A small greasy patch surrounded by charged and polar groups poses two problems for a binder: it must cover the hydrocarbon, and it must find partners for the polar atoms it takes away from water. The site on dynein light chain roadblock is of this kind, with leucines set among lysines, glutamates, asparagines and exposed backbone. The binder is an antibody Fv, numbered sequentially along each chain.

Target: MTAVNEVEEAVKRINSHKGVLGVLIINNEGIPIKTTLENAETVQHAALITHFARKARAVVTALDPTNELTFLRVRSKSHEIMIAPDKDYTLVVLQNPA

Starting design: VH: QVQLQESGPGLVKPSETLSLTCTVSGFEVGTRPLHWVRQAPGKGLEWLGVIWNDREADYNTPFTSRLTISVDTSKNQFSLKLSSVTAADTAVYYCARVGLDVTLHWGQGTLVTVSS VL: EIVLTQSPDFQSVTPKEKVTITCRASQSIDERLHWYQQKPDQSPKLLIKHADTLDSGIPSRFSGSGSGTDFTLTINSLEAEDAATYYCQQNYSDLWTFGQGTKLEIK

Co-folded model of the target and the binder:
């Protein structure tokens, strides 16, 4: 109850900032835990971002085995995707870069 | 799939308040900014305003004193109220949601005629 | 307020010709300019986003260019179904605006 409420409140707070287009929380298996995106967007982003983050993590570790990925930001023509991995979850925020 | 549908009265008398509702499905209102746009017969598109995820709204300058945009999460709807209407407010009214590419996904539109 | 001025307001064109529509912004809006097509009794349809990117399913005869203040929509080899009104729209500011529209008709 308390942990679920904390996640829900965090998602609402992040989603309230101007420029935020969506918030997605993924577990370690790539399964969406909480999302403000529509169903098709959620499935696509969870799958692709899980694979992308694994590759980014591998690069960081391969270059320096004592290091770890803590934050990843991808900017494209239309928007920005911010990816913050944590021990148990990965936070994904989609936002307007302006 | 995301759908937006406008509804409301087709006829409103001058000086009264125009009220429209946009019913959405496929997403929860309040999770992405939502817009109203209108088009008078034979005229161009006119942006009316946006309601942000925090329930704050920004309105096009000529409408700041007459326009209110609000959200009803229990019904998954957002609405427009335009007070003190005149014949100049006769238009097709569209609701819209911003996509991840920051462009609009439009409803089908509903005609509102202001006439005595 | 960011004003978008389209040119021309109206154009009567022959099929297969190249058509150019311009949109000028009253201040720099980078590439945050989008083009919509609207046919009678229909909702507007997105053609080009971010100045130069075709939306999915839009025919390749449509193209867009520009940045800053001057933007162009081009239709190479006009088709009969392209008779419509075209609007530019900016979302650089929180107060969005549309151009006044350009109506294309077939001769």
């Amino acid at each position: 109850m308390t942990a679920v409420n904390e996640v829900e409140e965090a998602v609402k707070r992040i989603n309230s900032h101007k420029g935020v287009l969506g918030v997605l929380i993924i577990n370690n298996e790539g399964i969406p835990i909480k999302t403000t995106l529509e169903n098709a967007e959620t499935v696509q982003h969870a799958a692709l971002i899980t694979h992308f983050a694994r590759k980014a993590r591998a690069v960081v570790t391969a270059l320096d085995p004592t290091n770890e990925l803590t934050f990843l930001r991808v900017r494209s023509k239309s928007h920005e995707i911010m990816i913050a991995p944590d021990k148990d979850y990965t936070l994904v925020v989609l936002q307007n870069p302006a | 799939q995301v759908q937006l549908q406008e509804s409301g009265p087709g006829l409103v008398k001058p000086s009264e308040t125009l009220s429209l509702t946009c019913t959405v499905s496929g997403f929860e209102v309040g999770t992405r900014p939502l817009h109203w746009v209108r088009q008078a017969p034979g005229k161009g598109l006119e942006w009316l305003g946006v309601i942000w995820n925090d329930r704050e709204a920004d309105y096009n300058t000529p409408f700041t004193s007459r326009l209110t945009i609000s959200v009803d999460t229990s019904k998954n709807q957002f609405s427009l109220k335009l007070s003190s209407v005149t014949a100049a407010d006769t238009a097709v009214y569209y609701c819209a949601r911003v996509g991840l590419d920051v462009t609009l996904h439009w409803g089908q539109g509903t005609l509102v005629t202001v006439s005595s | 307020e960011i004003v978008l001025t389209q040119s021309p307001d109206f154009q009567s064109v022959t099929p297969k010709e190249k058509v150019t529509i311009t949109c000028r912004a009253s201040q720099s809006i980078d590439e945050r300019l989008h083009w919509y097509q609207q046919k009678p009794d229909q909702s507007p349809k997105l053609l080009i986003k971010h100045a130069d990117t075709l939306d999915s399913g839009i025919p390749s005869r449509f193209s867009g260019s520009g940045s800053g203040t001057d933007f162009t929509l081009t239709i190479n080899s006009l088709e009969a179904e392209d008779a419509a009104t075209y609007y530019c729209q900016q979302n650089y500011s929180d107060l969005w605006t549309f151009g006044q529209g350009t109506k294309l008709e077939i001769k």

All structures and binding effects described here are computed rather than measured. Each variant is built from the best design so far, the incumbent, and is compared with it.

At the start, heavy-chain L100 in CDR-H3 rests against target L21, E41 and L94. Heavy-chain R32 and R97 pair with target E41 and E38 respectively, CDR-H2 meets target N15 and K18, and the light chain reaches target K18, K77, S78 and N96.

The first variant is heavy-chain G30S/V102I. G30 in CDR-H1 grazes target N15, and V102 in CDR-H3 lies against target N96. The predicted effect on binding is positive, and the variant becomes the incumbent. S30 makes a backbone hydrogen bond to target N15, while I102 keeps the valine's contact. Heavy-chain R32 gains packing against target L21, and heavy-chain N53 adds a hydrogen bond to target N15. The loops probably seat more closely, though neither mutation can be credited alone.

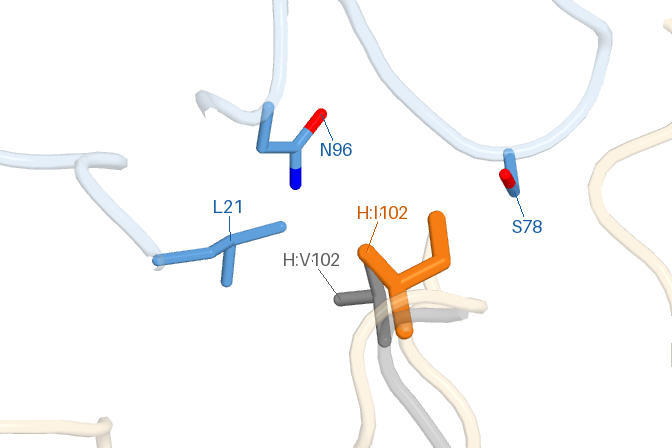
Heavy-chain V102I is shown with the old side chain in gray, the new one in orange, and target L21, S78 and N96 in blue. Throughout, dashed lines are the polar contacts of just the one model drawn; the description keeps to bonds found in a majority of the models.

Heavy-chain E28S/D58E changes a CDR-H1 glutamate with no lasting target contact and a CDR-H2 aspartate paired with target K18. There is reason to expect weaker binding, and both mutations are dropped. S28 finds no partner and E58 keeps the salt bridge, while heavy-chain N53 loses a hydrogen bond and its packing with target N15. An indirect effect on the loops is possible, but the contacts do not establish a cause.

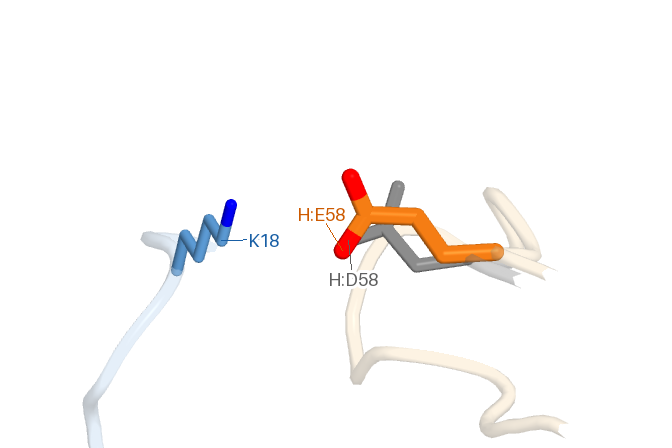
Heavy-chain D58E is shown beside target K18.

Heavy-chain G26R/V98I alters two marginal contacts: G26 in CDR-H1 brushes target E38, and V98 in CDR-H3 brushes target L21. With these mutations, modelled binding appears unaffected, so the incumbent stays. The arginine forms no stable pair with the target glutamate, and the isoleucine still only skims the leucine. Apparently neither larger side chain is placed to use its added reach.

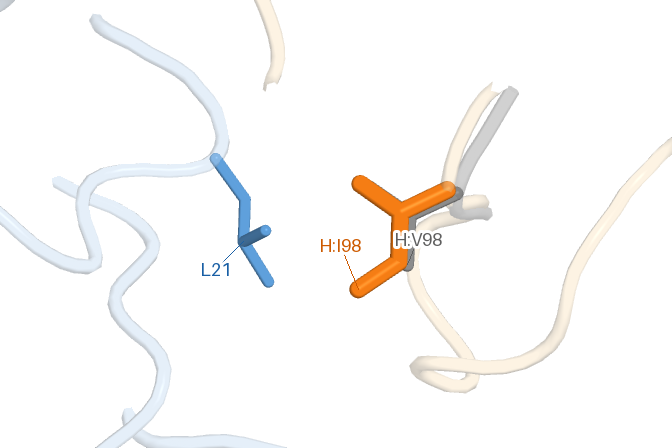
Heavy-chain V98I is shown beside target L21.

Heavy-chain D54N/D58E lies within CDR-H2, where D54 rests on target S16 and D58 pairs with target K18. The computed verdict is an equivalent binder, which is not adopted. Both contacts survive, suggesting that position 54 needs no charge and that the flexible target lysine accommodates either length of acid.

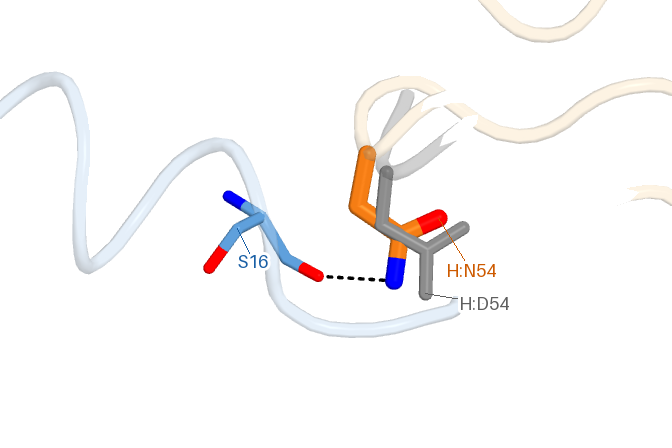
Heavy-chain D54N is drawn with target S16.

Heavy-chain L100F/I102L comes with light-chain R32K/H50V. In the heavy chain, L100 contacts target L21, E41 and L94 and bonds through its backbone to target H79, while I102 meets target N96. In the light chain, R32 hydrogen-bonds to target N96 and H50 lies against target K77 and S78. The model predicts impaired binding, and the set is discarded.

F100 extends to target L37 and H45 but loses the backbone bond, and L102 adds contact with target L21 as heavy-chain R32 stops packing there. Light-chain K32 lacks the arginine's hydrogen bond, and V50 keeps only target K77. The added packing seems not to repay the lost polar bonds.

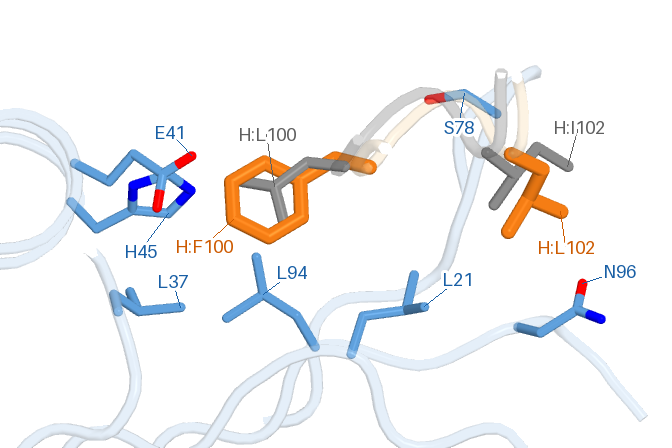
Heavy-chain L100F/I102L is shown among target L21, L37, E41, H45, L94 and N96.

Heavy-chain W52Y/D54N replaces the CDR-H2 tryptophan lying against target K18 and the aspartate on target S16. The prediction is no change from the incumbent, which remains. Y52 preserves the lysine contact, so a smaller ring seems sufficient. N54 gains a hydrogen bond to the backbone of target S16, while heavy-chain N53 loses one to the backbone of target N15, perhaps an even exchange.

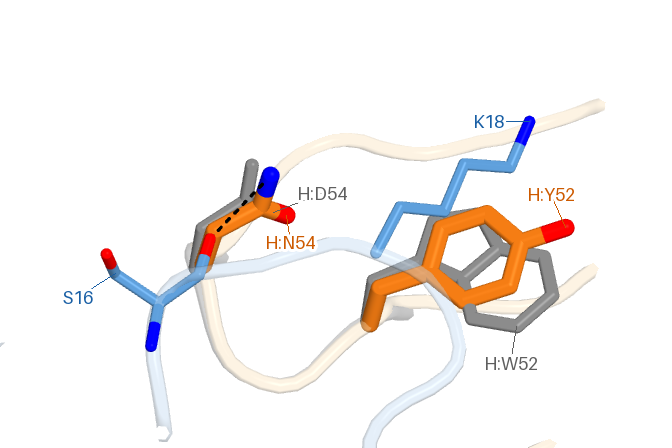
Heavy-chain W52Y/D54N is drawn with target S16 and K18.

Heavy-chain D58E, at the salt bridge to target K18, is next combined with light-chain E31S, at a CDR-L1 position without a steady partner. The computed effect on binding is neutral, and neither is kept. The bridge persists and the serine makes no stable contact, so the interface chemistry is essentially the same.

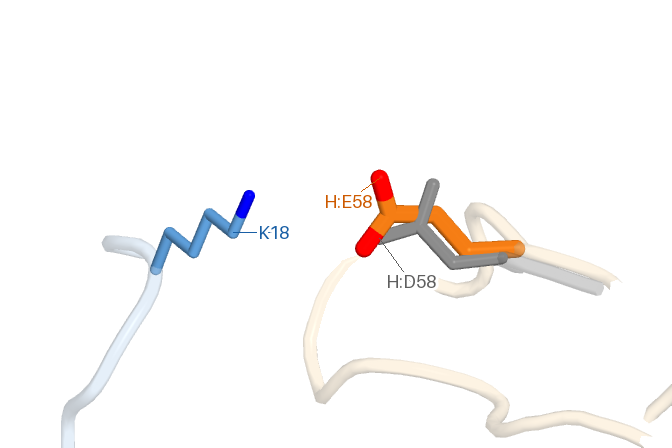
Heavy-chain D58E is drawn with target K18.

Heavy-chain L100I/D101N changes the CDR-H3 leucine set against target L21, E41 and L94, along with its neighbor, which just reaches target S78. There is reason to expect much weaker binding, and the incumbent stands. The model cannot place this variant reliably, so its contacts are unknown. Isoleucine branches closer to the backbone than leucine and may fit poorly here, although the lost charge at 101 could also matter.

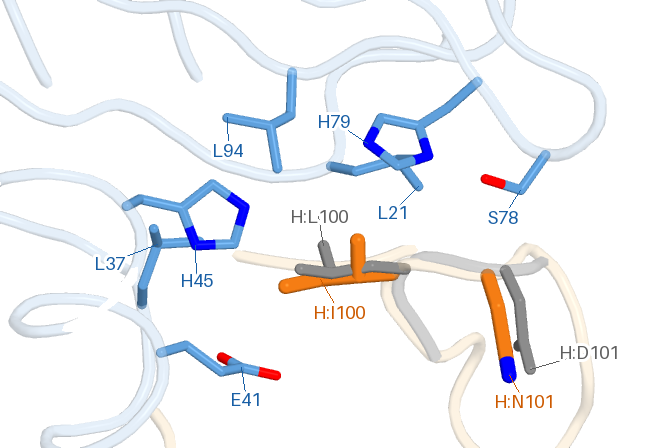
Heavy-chain L100I/D101N is shown among target L21, E41, S78, H79 and L94.

Heavy-chain R55G/D58E removes a CDR-H2 arginine with no regular target contact and lengthens the acid facing target K18. In their presence, predicted binding appears unaffected, and the incumbent is retained. G55 has no partner and E58 holds the bridge, which suggests that the arginine is dispensable.

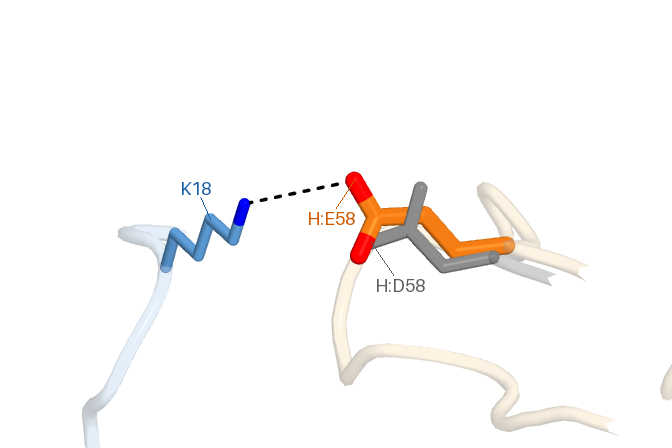
Target K18 is shown next to heavy-chain D58E.

Heavy-chain G26A/S30D/R32L/N53Y spans two loops. G26 skims target E38, and S30 bonds to target N15. R32 pairs with target E41 and both packs against target L21 and bonds to its backbone, while N53 hydrogen-bonds to target N15 and V20. The predicted verdict is a severely impaired binder, which is set aside. No dependable arrangement emerges. Leucine and tyrosine probably cannot reproduce the polar network of the arginine and asparagine, but the four effects cannot be separated.

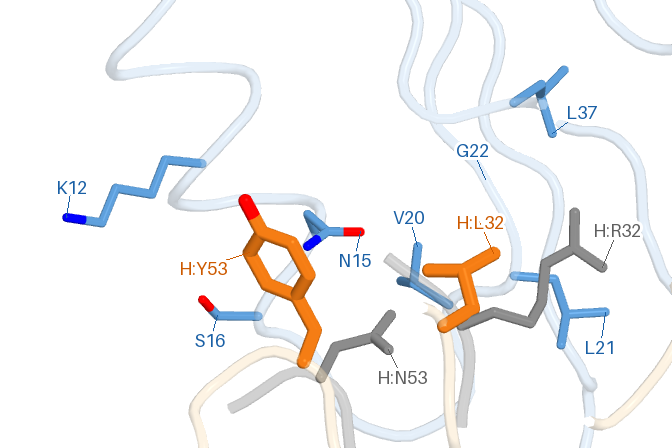
Heavy-chain R32L/N53Y, laid onto the earlier design's pose, is shown near target N15, S16, V20, L21 and L37.

Heavy-chain W52Y/I102G changes the residues lying against target K18 and N96, respectively. The model predicts greatly impaired binding, and the pair is not carried forward. The geometry of the complex is uncertain. Since W52Y is tolerated alongside D54N, suspicion falls on the glycine, which removes a packing side chain and may loosen CDR-H3.

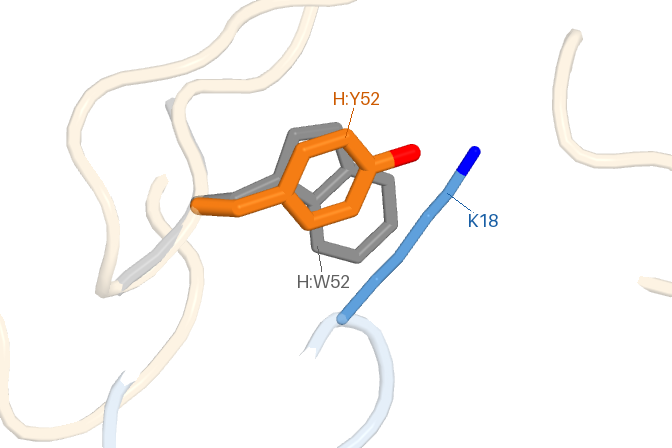
Heavy-chain W52Y is shown beside target K18.

In heavy-chain S30T/L34N/R55G/D58E, the outgoing S30 bonds to target N15 and D58 pairs with target K18, while L34 and R55 have no consistent target contact. The computed result is level with the incumbent, which stays. T30 and E58 preserve their interactions, plausibly because both changes are conservative, and the other two positions remain unengaged. Heavy-chain N53 again loses packing and a hydrogen bond to target N15, so that loss need not bring a net penalty.

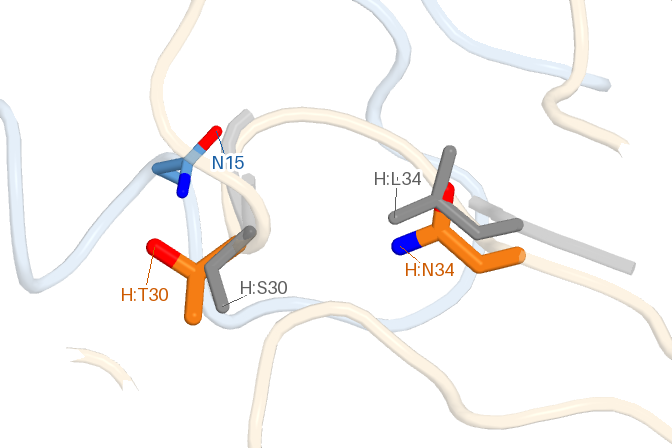
Heavy-chain S30T/L34N is drawn with target N15.

Heavy-chain W52E/D58Y replaces both the ring and the acid that engage target K18 from CDR-H2. The predicted effect on binding is neutral, and the variant is not taken up. Neither new residue holds a contact with the target. This part of the grip on the lysine therefore seems to contribute little, perhaps because light-chain D94 also offers it a countercharge.

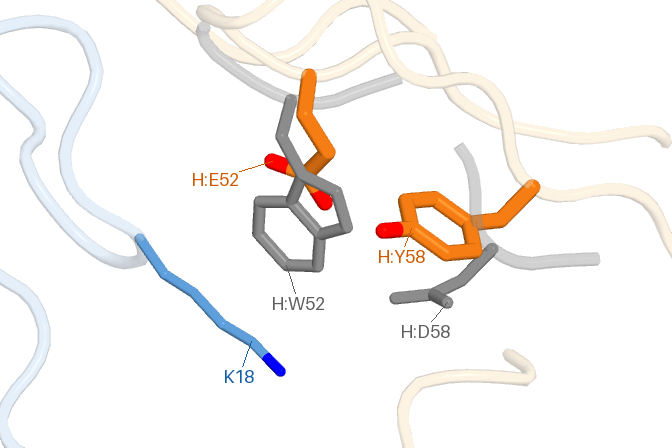
Heavy-chain W52E/D58Y is shown with target K18.

Heavy-chain L100Y/D101Y puts aromatic rings in place of the leucine on target L21, E41 and L94 and the aspartate at the edge of target S78. There is reason to expect far weaker binding, so the incumbent is kept. The model settles on no trustworthy placement. Two bulky side chains may crowd the space around CDR-H3, and a buried tyrosine hydroxyl would also need a partner.

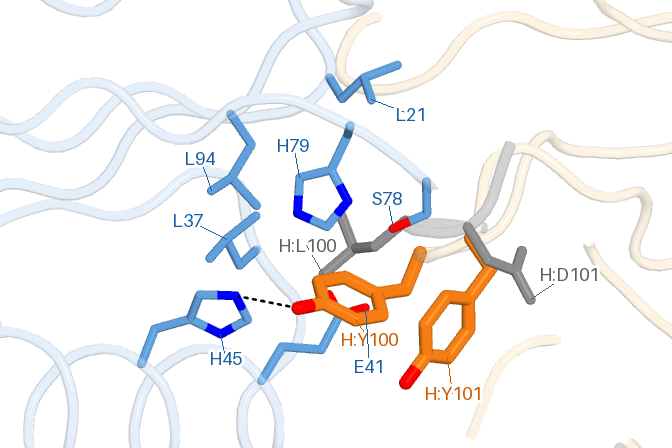
Heavy-chain L100Y/D101Y is shown among target L21, E41, H45, S78, H79 and L94.

Heavy-chain D54N/G99T changes the aspartate on target S16 and a CDR-H3 glycine in slight contact with target L21. In their presence, modelled binding appears enhanced, and both enter the incumbent. N54 bonds to the backbone of target S16 as heavy-chain N53 releases the backbone of target N15, the same exchange seen with W52Y/D54N. Because D54N brings no gain in two earlier pairings, the threonine may be helping by restricting its loop. It still only grazes target L21, however, so the contacts do not explain the gain.

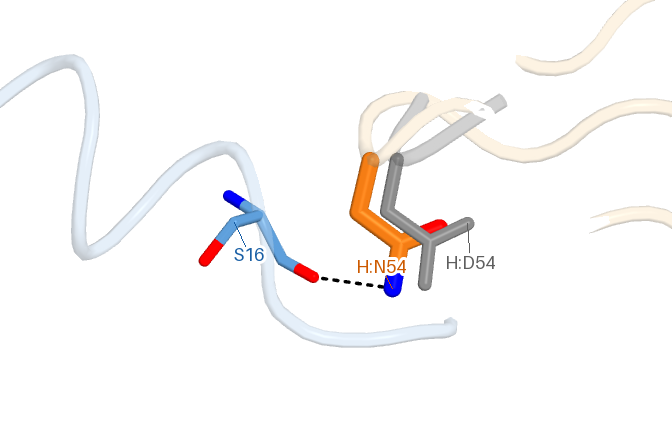
Heavy-chain D54N is shown beside target S16.

Heavy-chain P33Y/N53W/R97K/L100N involves all three loops. P33 lightly touches target V20 and L21, N53 bonds to target N15 and V20, R97 pairs with target E38, and L100 covers target L21, E41 and L94. The prediction is a large regression from the incumbent, which stands. New contacts cannot be assigned with confidence. A polar amide among leucines and large rings in place of small residues are both plausible liabilities, though none is tested alone.

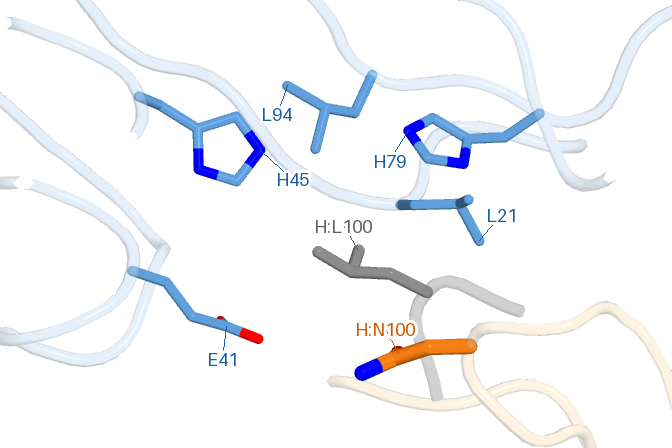
Heavy-chain L100N is shown among target L21, E41, H45, H79 and L94.

Heavy-chain N53I is paired with light-chain T53D. The asparagine hydrogen-bonds to target N15 and the backbone of target V20, and the CDR-L2 threonine bonds to target K77. The computed effect on binding is negative, and neither is kept.

The new aspartate forms a salt bridge with target K77, the isoleucine lies against target V20 and L21, and some packing appears elsewhere. Yet the asparagine's bonds vanish, heavy-chain S30 loses its bond to target N15, and heavy-chain R32 and L100 stop packing against target L21. A likely reading is that hydrocarbon cannot satisfy this polar stretch and shifts the neighboring loops, although the light-chain mutation may contribute.

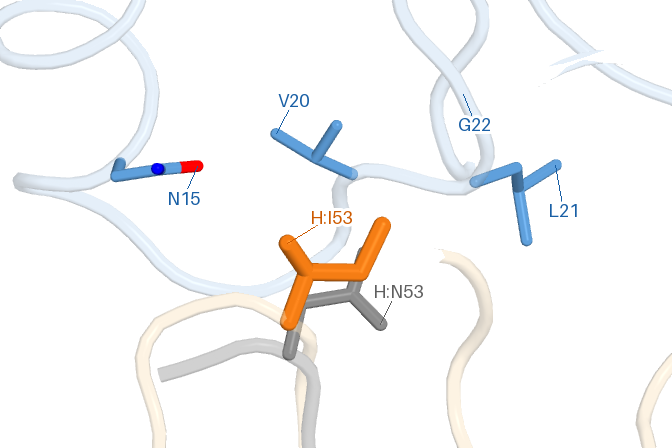
Heavy-chain N53I is drawn with target N15, V20, L21 and G22.

Heavy-chain R55G/E56D/D58E comes with light-chain D55E in CDR-L2. Of the four outgoing residues, only heavy-chain D58 has a steady partner, target K18. There is reason to expect stronger binding, and all four mutations are adopted. E58 keeps the bridge, the others remain unengaged, and heavy-chain N53 regains its bond to the backbone of target N15. Since R55G/D58E is neutral on an earlier incumbent, the gain may reflect an indirect adjustment of CDR-H2 that depends on the accompanying mutations.

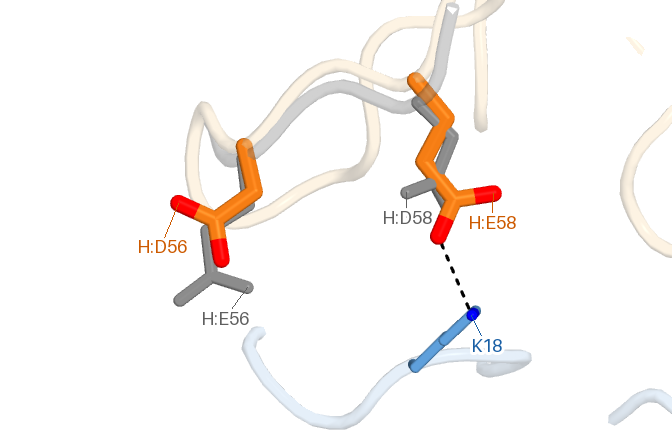
Heavy-chain E56D/D58E is shown with target K18.

This variant is the best overall, carrying heavy-chain G30S/D54N/R55G/E56D/D58E/G99T/V102I and light-chain D55E. Its predicted binding is far better than that of the starting design, and its interface is modelled with moderate confidence.

Final design: VH: QVQLQESGPGLVKPSETLSLTCTVSGFEVSTRPLHWVRQAPGKGLEWLGVIWNNGDAEYNTPFTSRLTISVDTSKNQFSLKLSSVTAADTAVYYCARVTLDITLHWGQGTLVTVSS VL: EIVLTQSPDFQSVTPKEKVTITCRASQSIDERLHWYQQKPDQSPKLLIKHADTLESGIPSRFSGSGSGTDFTLTINSLEAEDAATYYCQQNYSDLWTFGQGTKLEIK

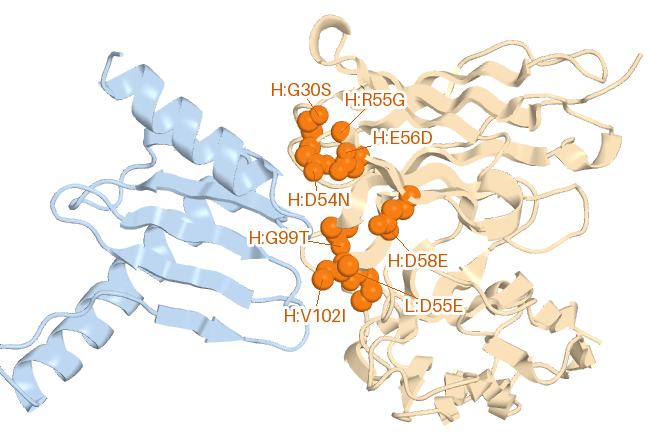
The whole final complex shows the target in pale blue and the binder in pale orange, with side chains that differ from the start as orange spheres.

For this target, the predictions favor a compact aliphatic center: leucine at heavy-chain 100 against target L21, E41 and L94, with its backbone bond to target H79, and isoleucine at heavy-chain 102 against target L21 and N96. Around it they favor polar residues that engage target backbone as well as side chains. In the heavy chain, these are R32 at target L21 and E41, serine or threonine at 30 by target N15, N53 at target N15 and V20, and N54, adopted together with T99, at target S16.

The best design also retains heavy-chain R97 opposite target E38 and the light-chain contacts with target K77, S78 and N96, although their separate worth is untested. The heavy-chain positions facing target K18 tolerate considerable change. The predictions argue against replacing heavy-chain L100, putting hydrophobic or aromatic residues at heavy-chain 32 or 53, or reducing heavy-chain 102 to glycine, with the caution that each of these is tested only alongside other mutations.